# Mutations in a nanobody designed against a DUF2007 domain-containing protein

The target was a DUF2007 domain-containing protein from unclassified Bacteroidota, or possibly one domain of it: MEHNWTKVFTTTNPIEAEIILSMLHEHDIEAVEMNKRDSSYLAFGTVEVYCPAEKAITALHLINNNDLI

The starting binder was a 119-residue nanobody (VHH): QVQLVESGGGLVQPGGSLRLSCAASGSIADMLAVGWYRQAPGEQRESVASMPRDGYKVYADSVKGRFTISRDNAKNTVALQMNSLKPEDTAVYYCHALADEDDEPVQYWGQGTQVTVSS

Co-folded model of the target and the binder:
């Protein structure tokens, strides 16, 4: 009943986040990024990728087995 | 707080079309994603169409080629054009928005609008 969103990827490199996002979309997984760079003195901050919890296991498998990053 | 109000549901014959509209009380341009879910009696709510902020459109396999999601950021509206409707599309359709509130993803849901496809 609850449709939670969960974090499946974190990076300091926005290009990596875009690659992961595009890959998940290509596999029909709804995914969004949250940019937390403005809140970090590391300036460079983090970009996090979230997807619905029911897709998280599939998303993690895709992320862990990708050759693009 | 964001309120979502759906309209456009109703009874339609198989093969017919409906256009659902969702009015948001706040800016949808700032949402992480907007979309549509549906729930048929006895089933879990499922994603039908989603549009993350970057404008990419994600559809359920069962609706690809028949449904089109769109949004108008100036009017704070999200729409779902539903063509070639089938009895299997009968469900309550919910407008959905995902917001970034204090670095947490927060979901907003409309009240739902009934779509019934029947002879």
């Amino acid at each position: 009943m609850e449709h939670n969103w969960t974090k499946v990827f974190t990076t300091t490199n926005p290009i990596e986040a875009e690659i992961i996002l595009s890959m998940l979309h290509e596999h029909d997984i709804e995914a969004v990024e949250m940019n937390k760079r403005d809140s970090s003195y590391l300036a460079f901050g983090t970009v996090e990728v979230y997807c619905p919890a029911e897709k998280a296991i599939t998303a993690l498998h895709l992320i862990n087995n990708n050759d693009l990053i | 707080q964001v309120q979502l109000v759906e309209s456009g549901g109703g009874l339609v014959q198989p093969g017919g079309s409906l256009r659902l509209s969702c009015a948001a009380s706040g800016s949808i341009a700032d949402m992480l994603a907007v979309g549509w879910y549906r729930q048929a009696p006895g089933e879990q709510r499922e994603s039908v169409a989603s549009m993350p902020r970057d404008g990419y459109k994600v559809y359920a396999d069962s609706v690809k080629g028949r449904f089109t999601i769109s949004r108008d950021n100036a009017k704070n509206t999200v729409a779902l054009q539903m063509n070639s409707l089938k009895p299997e599309d009968t469900a309550v359709y919910y407008c959905h928005a995902l917001a970034d509130e204090d670095d947490e993803p927060v979901q907003y849901w409309g009240q739902g609008t009934q779509v019934t496809v029947s002879s």

The site on the target took in the N-terminal residues through Trp5, the helical His25 and Glu26, the loop from Asp28 to Ala31, and the strand residues Val32 to Lys36 and Tyr50. In the starting complex, the nanobody's CDR1 lay against target Val32 and Met34, while CDR2 met His25 and the acidic loop. CDR3 reached from His3 and Trp5 across to Lys36, and framework residues contacted His3, Asp28 and Glu30. Numbering is sequential along each chain and follows no antibody scheme.

All structures and effects on binding were computed, and none was measured. Each trial was compared with its parent, the best design up to that point.

## Trial 1: p.Asp100Pro

Binder Asp100, in CDR3, rested against target Met34 and was replaced by proline. Predicted affinity was essentially unchanged, and the parent was kept. Proline only grazed Met34, which suggested that neither the negative charge nor close packing at this position was essential.

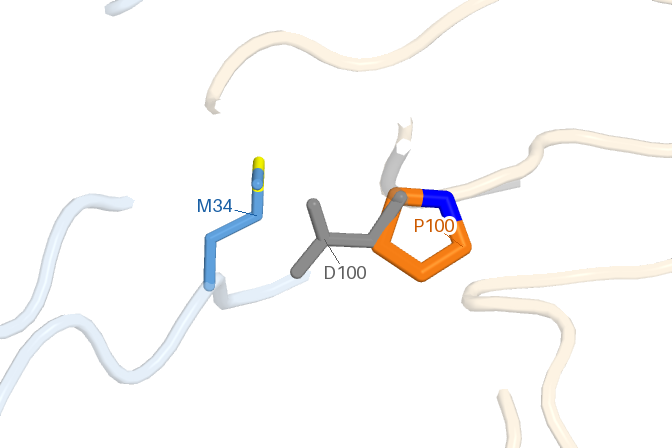
Binder p.Asp100Pro beside target Met34, with the old side chain in gray, the new one in orange and the target in blue. Each close-up shows one of several predicted models, with close polar atoms joined by dashes; a bond that most other predictions lack is treated as absent in the text.

## Trial 2: p.Leu32Gly/p.Glu104Asp

Glycine replaced CDR1 Leu32, which lay against target Val32 and Met34, and aspartate replaced CDR3 Glu104, which had only marginal contact with Met34. The modelled interaction became far weaker, and both mutations were discarded. No reliable binding pose emerged, so the new contacts could not be described. Removing leucine from a hydrophobic patch, and perhaps loosening CDR1 with glycine, was a plausible cause, but the effects of the two mutations were not separated.

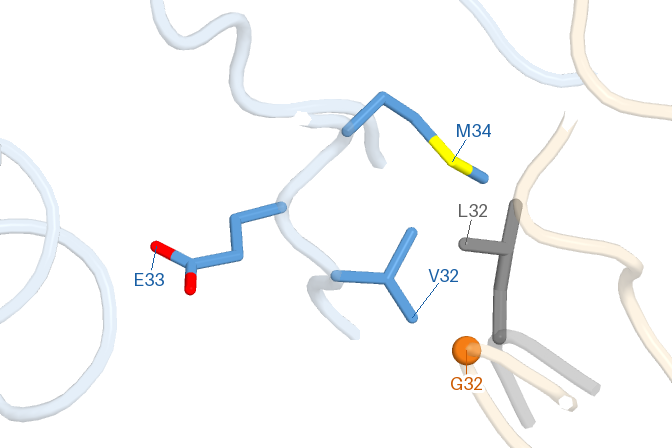
Binder p.Leu32Gly with target Val32, Glu33 and Met34.

## Trial 3: p.Asp103Glu

CDR3 Asp103, which touched target Lys36 and hydrogen-bonded to it through the binder backbone, was lengthened to glutamate. This made no appreciable difference to predicted affinity, so the parent stood. Glu103 kept the same contacts, as might be expected when the charge is conserved and the hydrogen bond comes from the main chain.

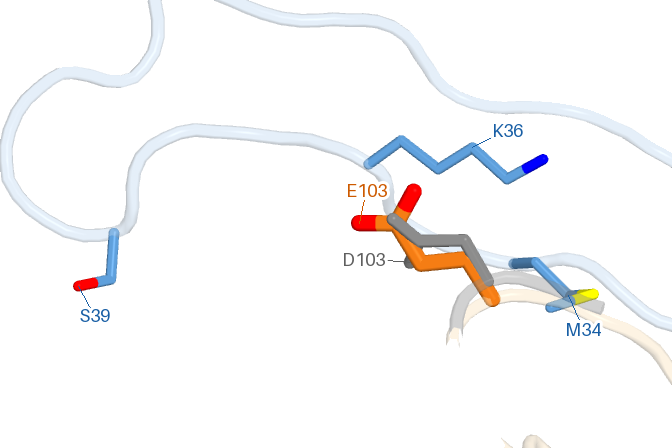
Binder p.Asp103Glu with target Met34, Lys36 and Ser39.

## Trial 4: p.Ala33Ile

In CDR1, Ala33 scarcely reached target Val32 and was exchanged for isoleucine. Predicted affinity increased, and the variant became the parent. Ile33 packed against target Trp5, Glu30 and Val32, while binder Ser50 lost its hydrogen bond and close contact with Glu30. The larger, branched side chain probably filled space that alanine had left open, burying enough nonpolar surface to outweigh that loss.

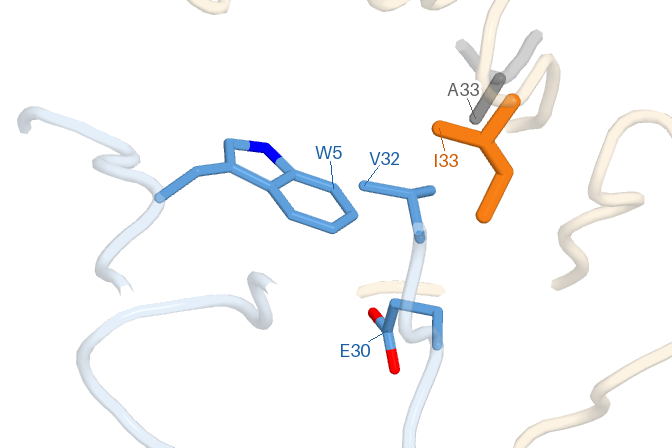
Binder p.Ala33Ile with target Trp5, Glu30 and Val32.

## Trial 5: p.Ser50Asn

CDR2 Ser50, now only brushing target Glu30, was changed to asparagine. The modelled interaction grew stronger, and the mutation was carried forward with p.Ala33Ile. Asn50 sat against Glu30, although no hydrogen bond was seen between them. Its extra length apparently restored the packing lost in the preceding trial while keeping a polar group near the target's carboxylate.

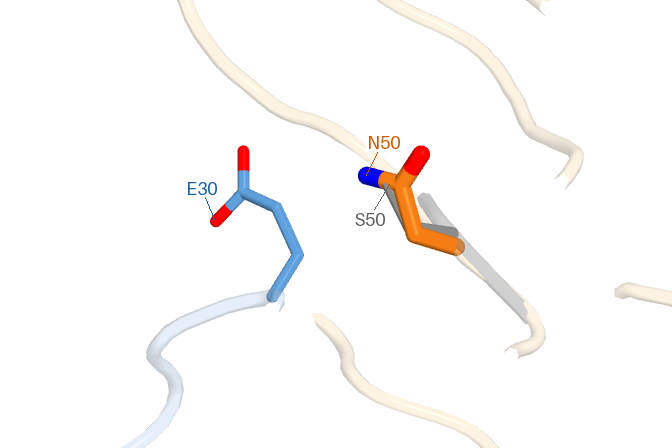
Binder p.Ser50Asn with target Glu30.

## Trial 6: p.Pro105Met

Methionine was substituted for CDR3 Pro105, which in this parent contacted target Met34 and Tyr50. Predicted affinity stayed about level, and proline was retained. Met105 kept those contacts and also reached target Trp5. Elsewhere, binder Tyr37 and Asp103 lost their hydrogen bonds to target Glu30 and Lys36, respectively, and binder His96 no longer packed against Trp5. The gain and the losses may have cancelled.

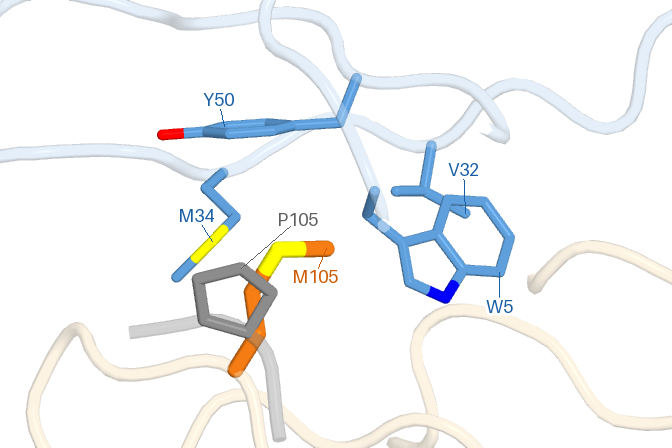
Binder p.Pro105Met with target Trp5, Val32, Met34 and Tyr50.

## Trial 7: p.Asp100Val

CDR3 Asp100, still lying against target Met34, was changed to valine. The result was a decrease in predicted affinity, and the mutation was dropped. Valine also packed against Met34, so the contacts did not explain the difference. Since proline had been tolerated here, loss of charge alone was an unlikely cause. A β-branched residue may have suited the loop's conformation less well.

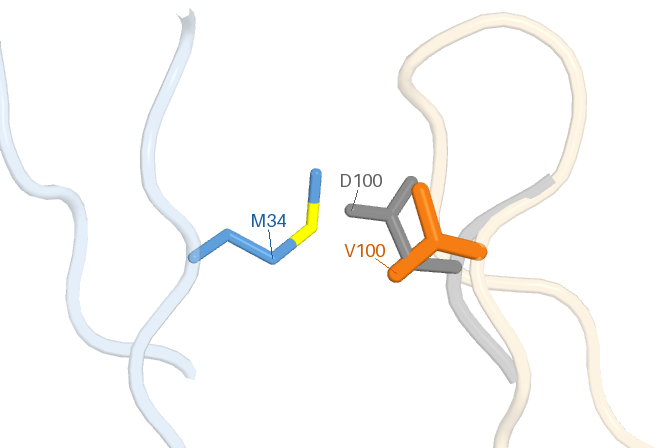
Binder p.Asp100Val with target Met34.

## Trial 8: p.Lys57Arg

Arginine replaced CDR2 Lys57, which had no consistent contact with the target. The modelled interaction was about as strong as before, and the parent was kept. Arg57 likewise found no stable partner, so the exchange of one basic side chain for another probably left the interface undisturbed.

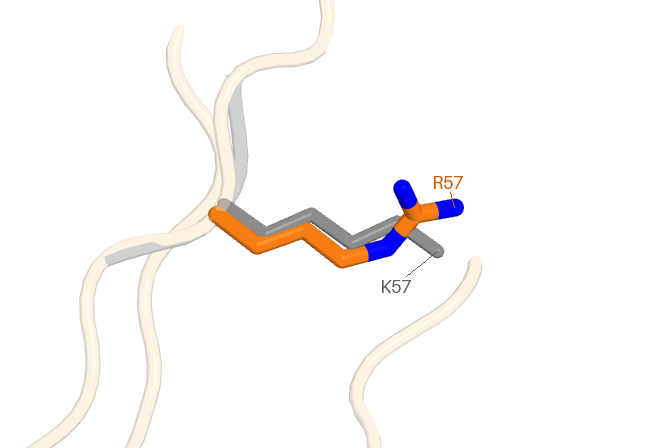
Binder p.Lys57Arg, with no target residue near enough to be drawn.

## Trial 9: p.Val58Leu/p.Gln107Asn

CDR2 Val58, which contacted target His25, Asp28 and Glu30, became leucine. At the same time, asparagine replaced CDR3 Gln107, which lay against target His3 and hydrogen-bonded to the His3 backbone and to Trp5. Together the mutations increased predicted affinity, and both passed into the new parent.

Leu58 kept the contacts of valine and extended to target Ile29, whereas Asn107 reproduced those of glutamine. Binder Tyr37 lost its hydrogen bond to target Glu30, and binder His96 its packing against Trp5. Leucine may have covered the target loop more fully, and the shorter amide may have made the same bonds with less flexibility to lose. Neither mutation was tested alone, so the gain could be assigned only to the pair.

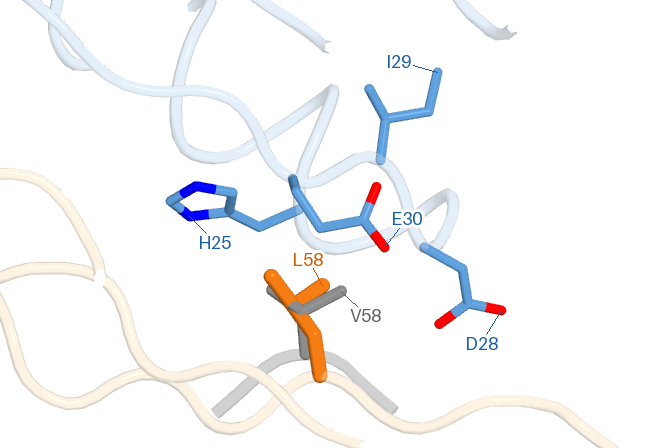
Binder p.Val58Leu with target His25, Asp28, Ile29 and Glu30.

## Trial 10: p.Tyr59Asp

CDR2 Tyr59, in glancing contact with target Asp28, was mutated to aspartate. Little changed in predicted affinity, and tyrosine stayed. Asp59 was just as peripheral, and its carboxylate was presumably too distant or too exposed to solvent to repel Asp28 appreciably.

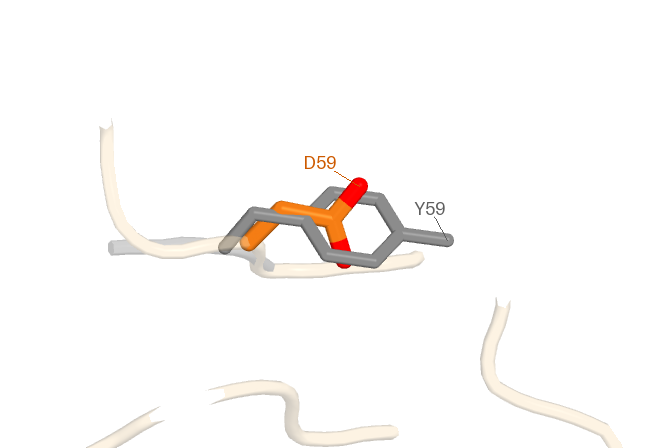
Binder p.Tyr59Asp, with no target residue close enough to appear.

## Trial 11: p.Glu104Leu

Leucine took the place of CDR3 Glu104, which only skimmed target Met34. The modelled interaction became neither clearly stronger nor weaker, and the mutation was not adopted. Leu104 remained at the fringe of Met34, suggesting that a hydrophobic side chain had little surface to bury from this position.

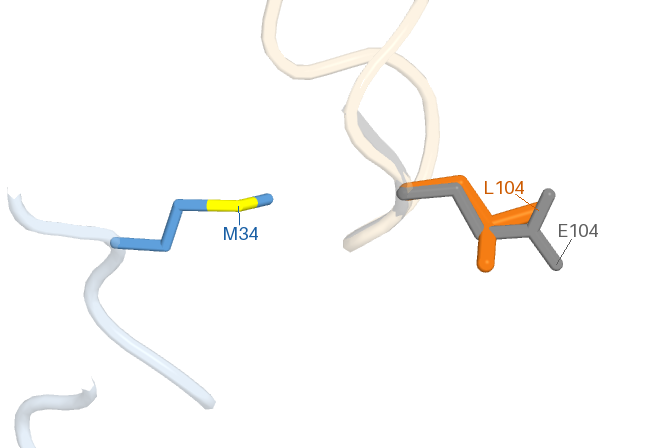
Binder p.Glu104Leu with target Met34.

## Trial 12: p.Leu98Trp

CDR3 Leu98, seated against target Trp5 and Val32, was replaced by tryptophan. Predicted affinity decreased sharply, and leucine was kept. Trp98 held those contacts and added target Tyr50. However, binder Leu32 and Asp100 lost their packing against target Val32 and Met34, respectively, and the backbone hydrogen bond from binder Asp103 to target Lys36 disappeared. The indole was probably too bulky for the space and displaced its neighbours from the target strand.

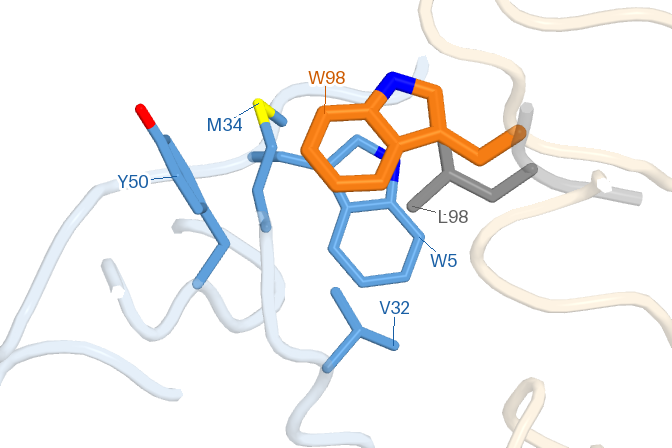
Binder p.Leu98Trp with target Trp5, Val32, Met34 and Tyr50.

## Trial 13: p.His96Tyr

At the base of CDR3, His96 touched target His3 and was changed to tyrosine. A weaker modelled interaction followed, leaving the parent in place. Tyr96 packed against target His3 and Trp5 and hydrogen-bonded to Trp5, while binder Asn107 lost its own bond to that residue. Tyrosine may therefore have competed for a partner that was already well satisfied, disturbing the existing arrangement.

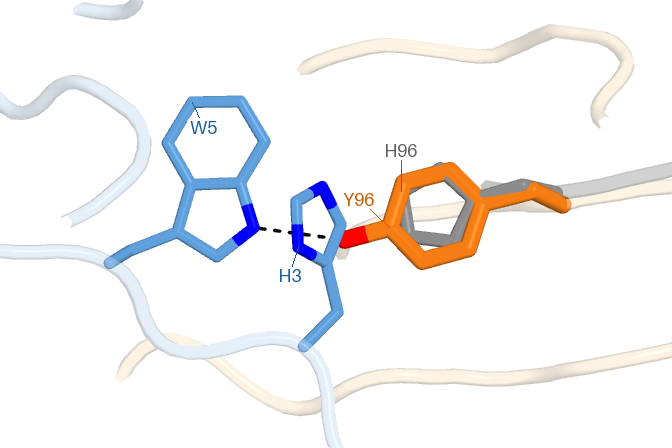
Binder p.His96Tyr with target His3 and Trp5.

## Trial 14: p.Pro52Glu

Glutamate was introduced at CDR2 Pro52, whose ring rested against target His25. The modelled interaction weakened greatly, and the mutation was rejected. Glu52 nevertheless kept the packing and formed hydrogen bonds to target His25 and the backbone of Ala31. These may not have repaid the cost of partly burying a charge near the acidic loop, or of losing the constraint that proline placed on CDR2.

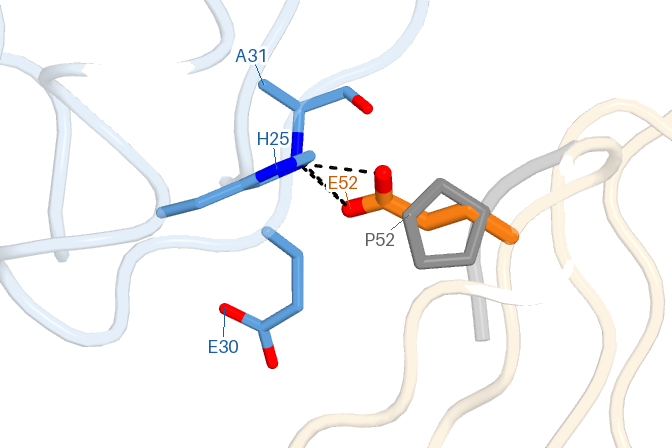
Binder p.Pro52Glu with target His25, Glu30 and Ala31.

## Trial 15: p.Leu58Arg

CDR2 Leu58, which lay across target His25, Asp28, Ile29 and Glu30, was exchanged for arginine. There was a large decrease in predicted affinity, and the parent was retained.

Arg58 formed a salt bridge with target Asp28 and still touched Glu30, but it lost His25 and Ile29 and came near the like charge of target Lys55. Binder Lys64 gave up its own salt bridge to Asp28, and binder Ile33 and Pro52 lost their packing against Glu30 and His25, respectively. New hydrogen bonds from binder Tyr37 and Asn50 to Glu30 evidently did not compensate. Arginine seemed merely to take over an existing ion pair, at the price of packing and some repulsion.

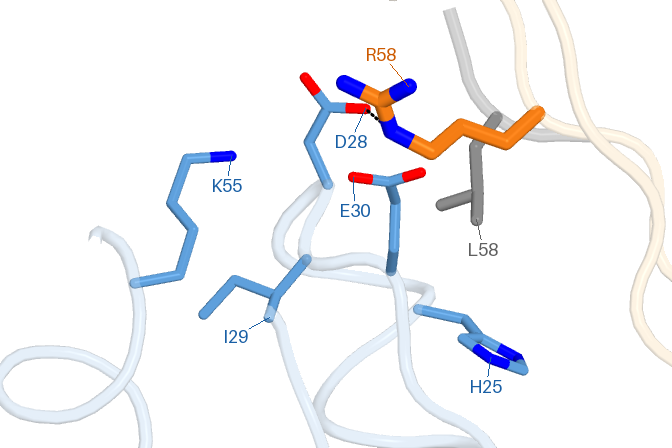
Binder p.Leu58Arg with target His25, Asp28, Ile29, Glu30 and Lys55.

## Trial 16: p.Pro52Ala

CDR2 Pro52, in contact with target His25, was this time replaced by alanine. Predicted affinity fell steeply, and proline was again kept. Ala52 hardly reached His25. Because a small neutral residue and a larger charged one had both fared badly, the likeliest shared cause was loss of the proline ring, which could both shape the loop and fit against the histidine.

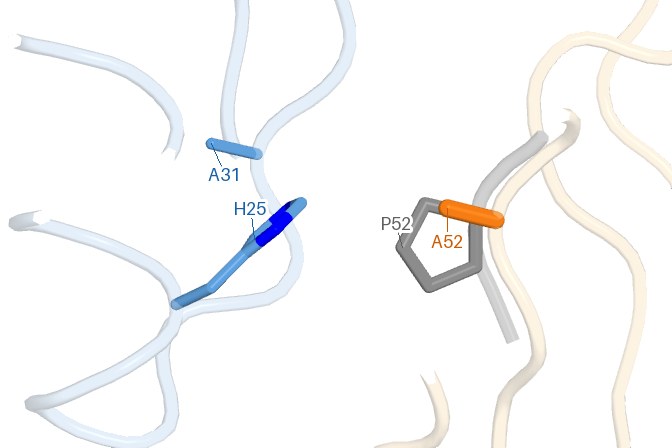
Binder p.Pro52Ala with target His25 and Ala31.

## Final design: p.Ala33Ile/p.Ser50Asn/p.Val58Leu/p.Gln107Asn

The best design overall was the one obtained in trial 9: QVQLVESGGGLVQPGGSLRLSCAASGSIADMLIVGWYRQAPGEQRESVANMPRDGYKLYADSVKGRFTISRDNAKNTVALQMNSLKPEDTAVYYCHALADEDDEPVNYWGQGTQVTVSS

Its modelled interaction was far stronger than that of the starting nanobody, and its interface was predicted with confidence. The framework also took part. Binder Tyr37, Arg45, Tyr94 and Trp109 gathered around target Met1 to His3, binder Ser47 hydrogen-bonded to target Glu30, and binder Lys64 kept its salt bridge with target Asp28.

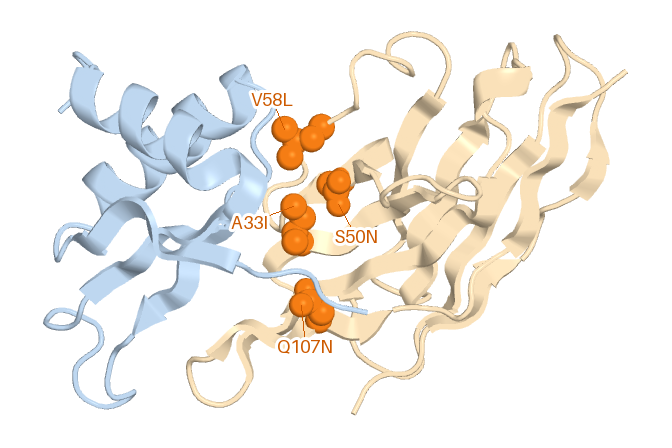
The whole final complex, with the target in pale blue, the binder in pale orange and the side chains that differ from the start as orange spheres.

## What the predictions favored

Against target Trp5, Val32 and Met34, the predictions favored medium-sized aliphatic side chains: binder Ile33, Leu98 and probably Leu32, which was changed only as part of a pair. Against target His25 and the acidic loop, they favored proline at binder position 52, a neutral amide at 50 and an aliphatic residue at 58, with Lys64 supplying the countercharge to Asp28. At target His3 and Trp5, histidine was preferred to tyrosine at binder position 96, alongside a hydrogen-bonding amide at 107. Leu58 and Asn107 were supported as a gain only in combination.

The substitutions tried at binder positions 57, 59, 103 and 105 were roughly neutral, as were leucine at 104 and proline at 100. The predictions argued against replacing Pro52, crowding positions 96 and 98 with larger aromatics, placing arginine at 58 or valine at 100, and probably stripping the side chain from 32. Overall, they favored modest changes in size that filled space while preserving most neighbouring contacts. A new hydrogen bond or salt bridge was not enough to raise predicted affinity when it displaced an existing one or came at the expense of Pro52.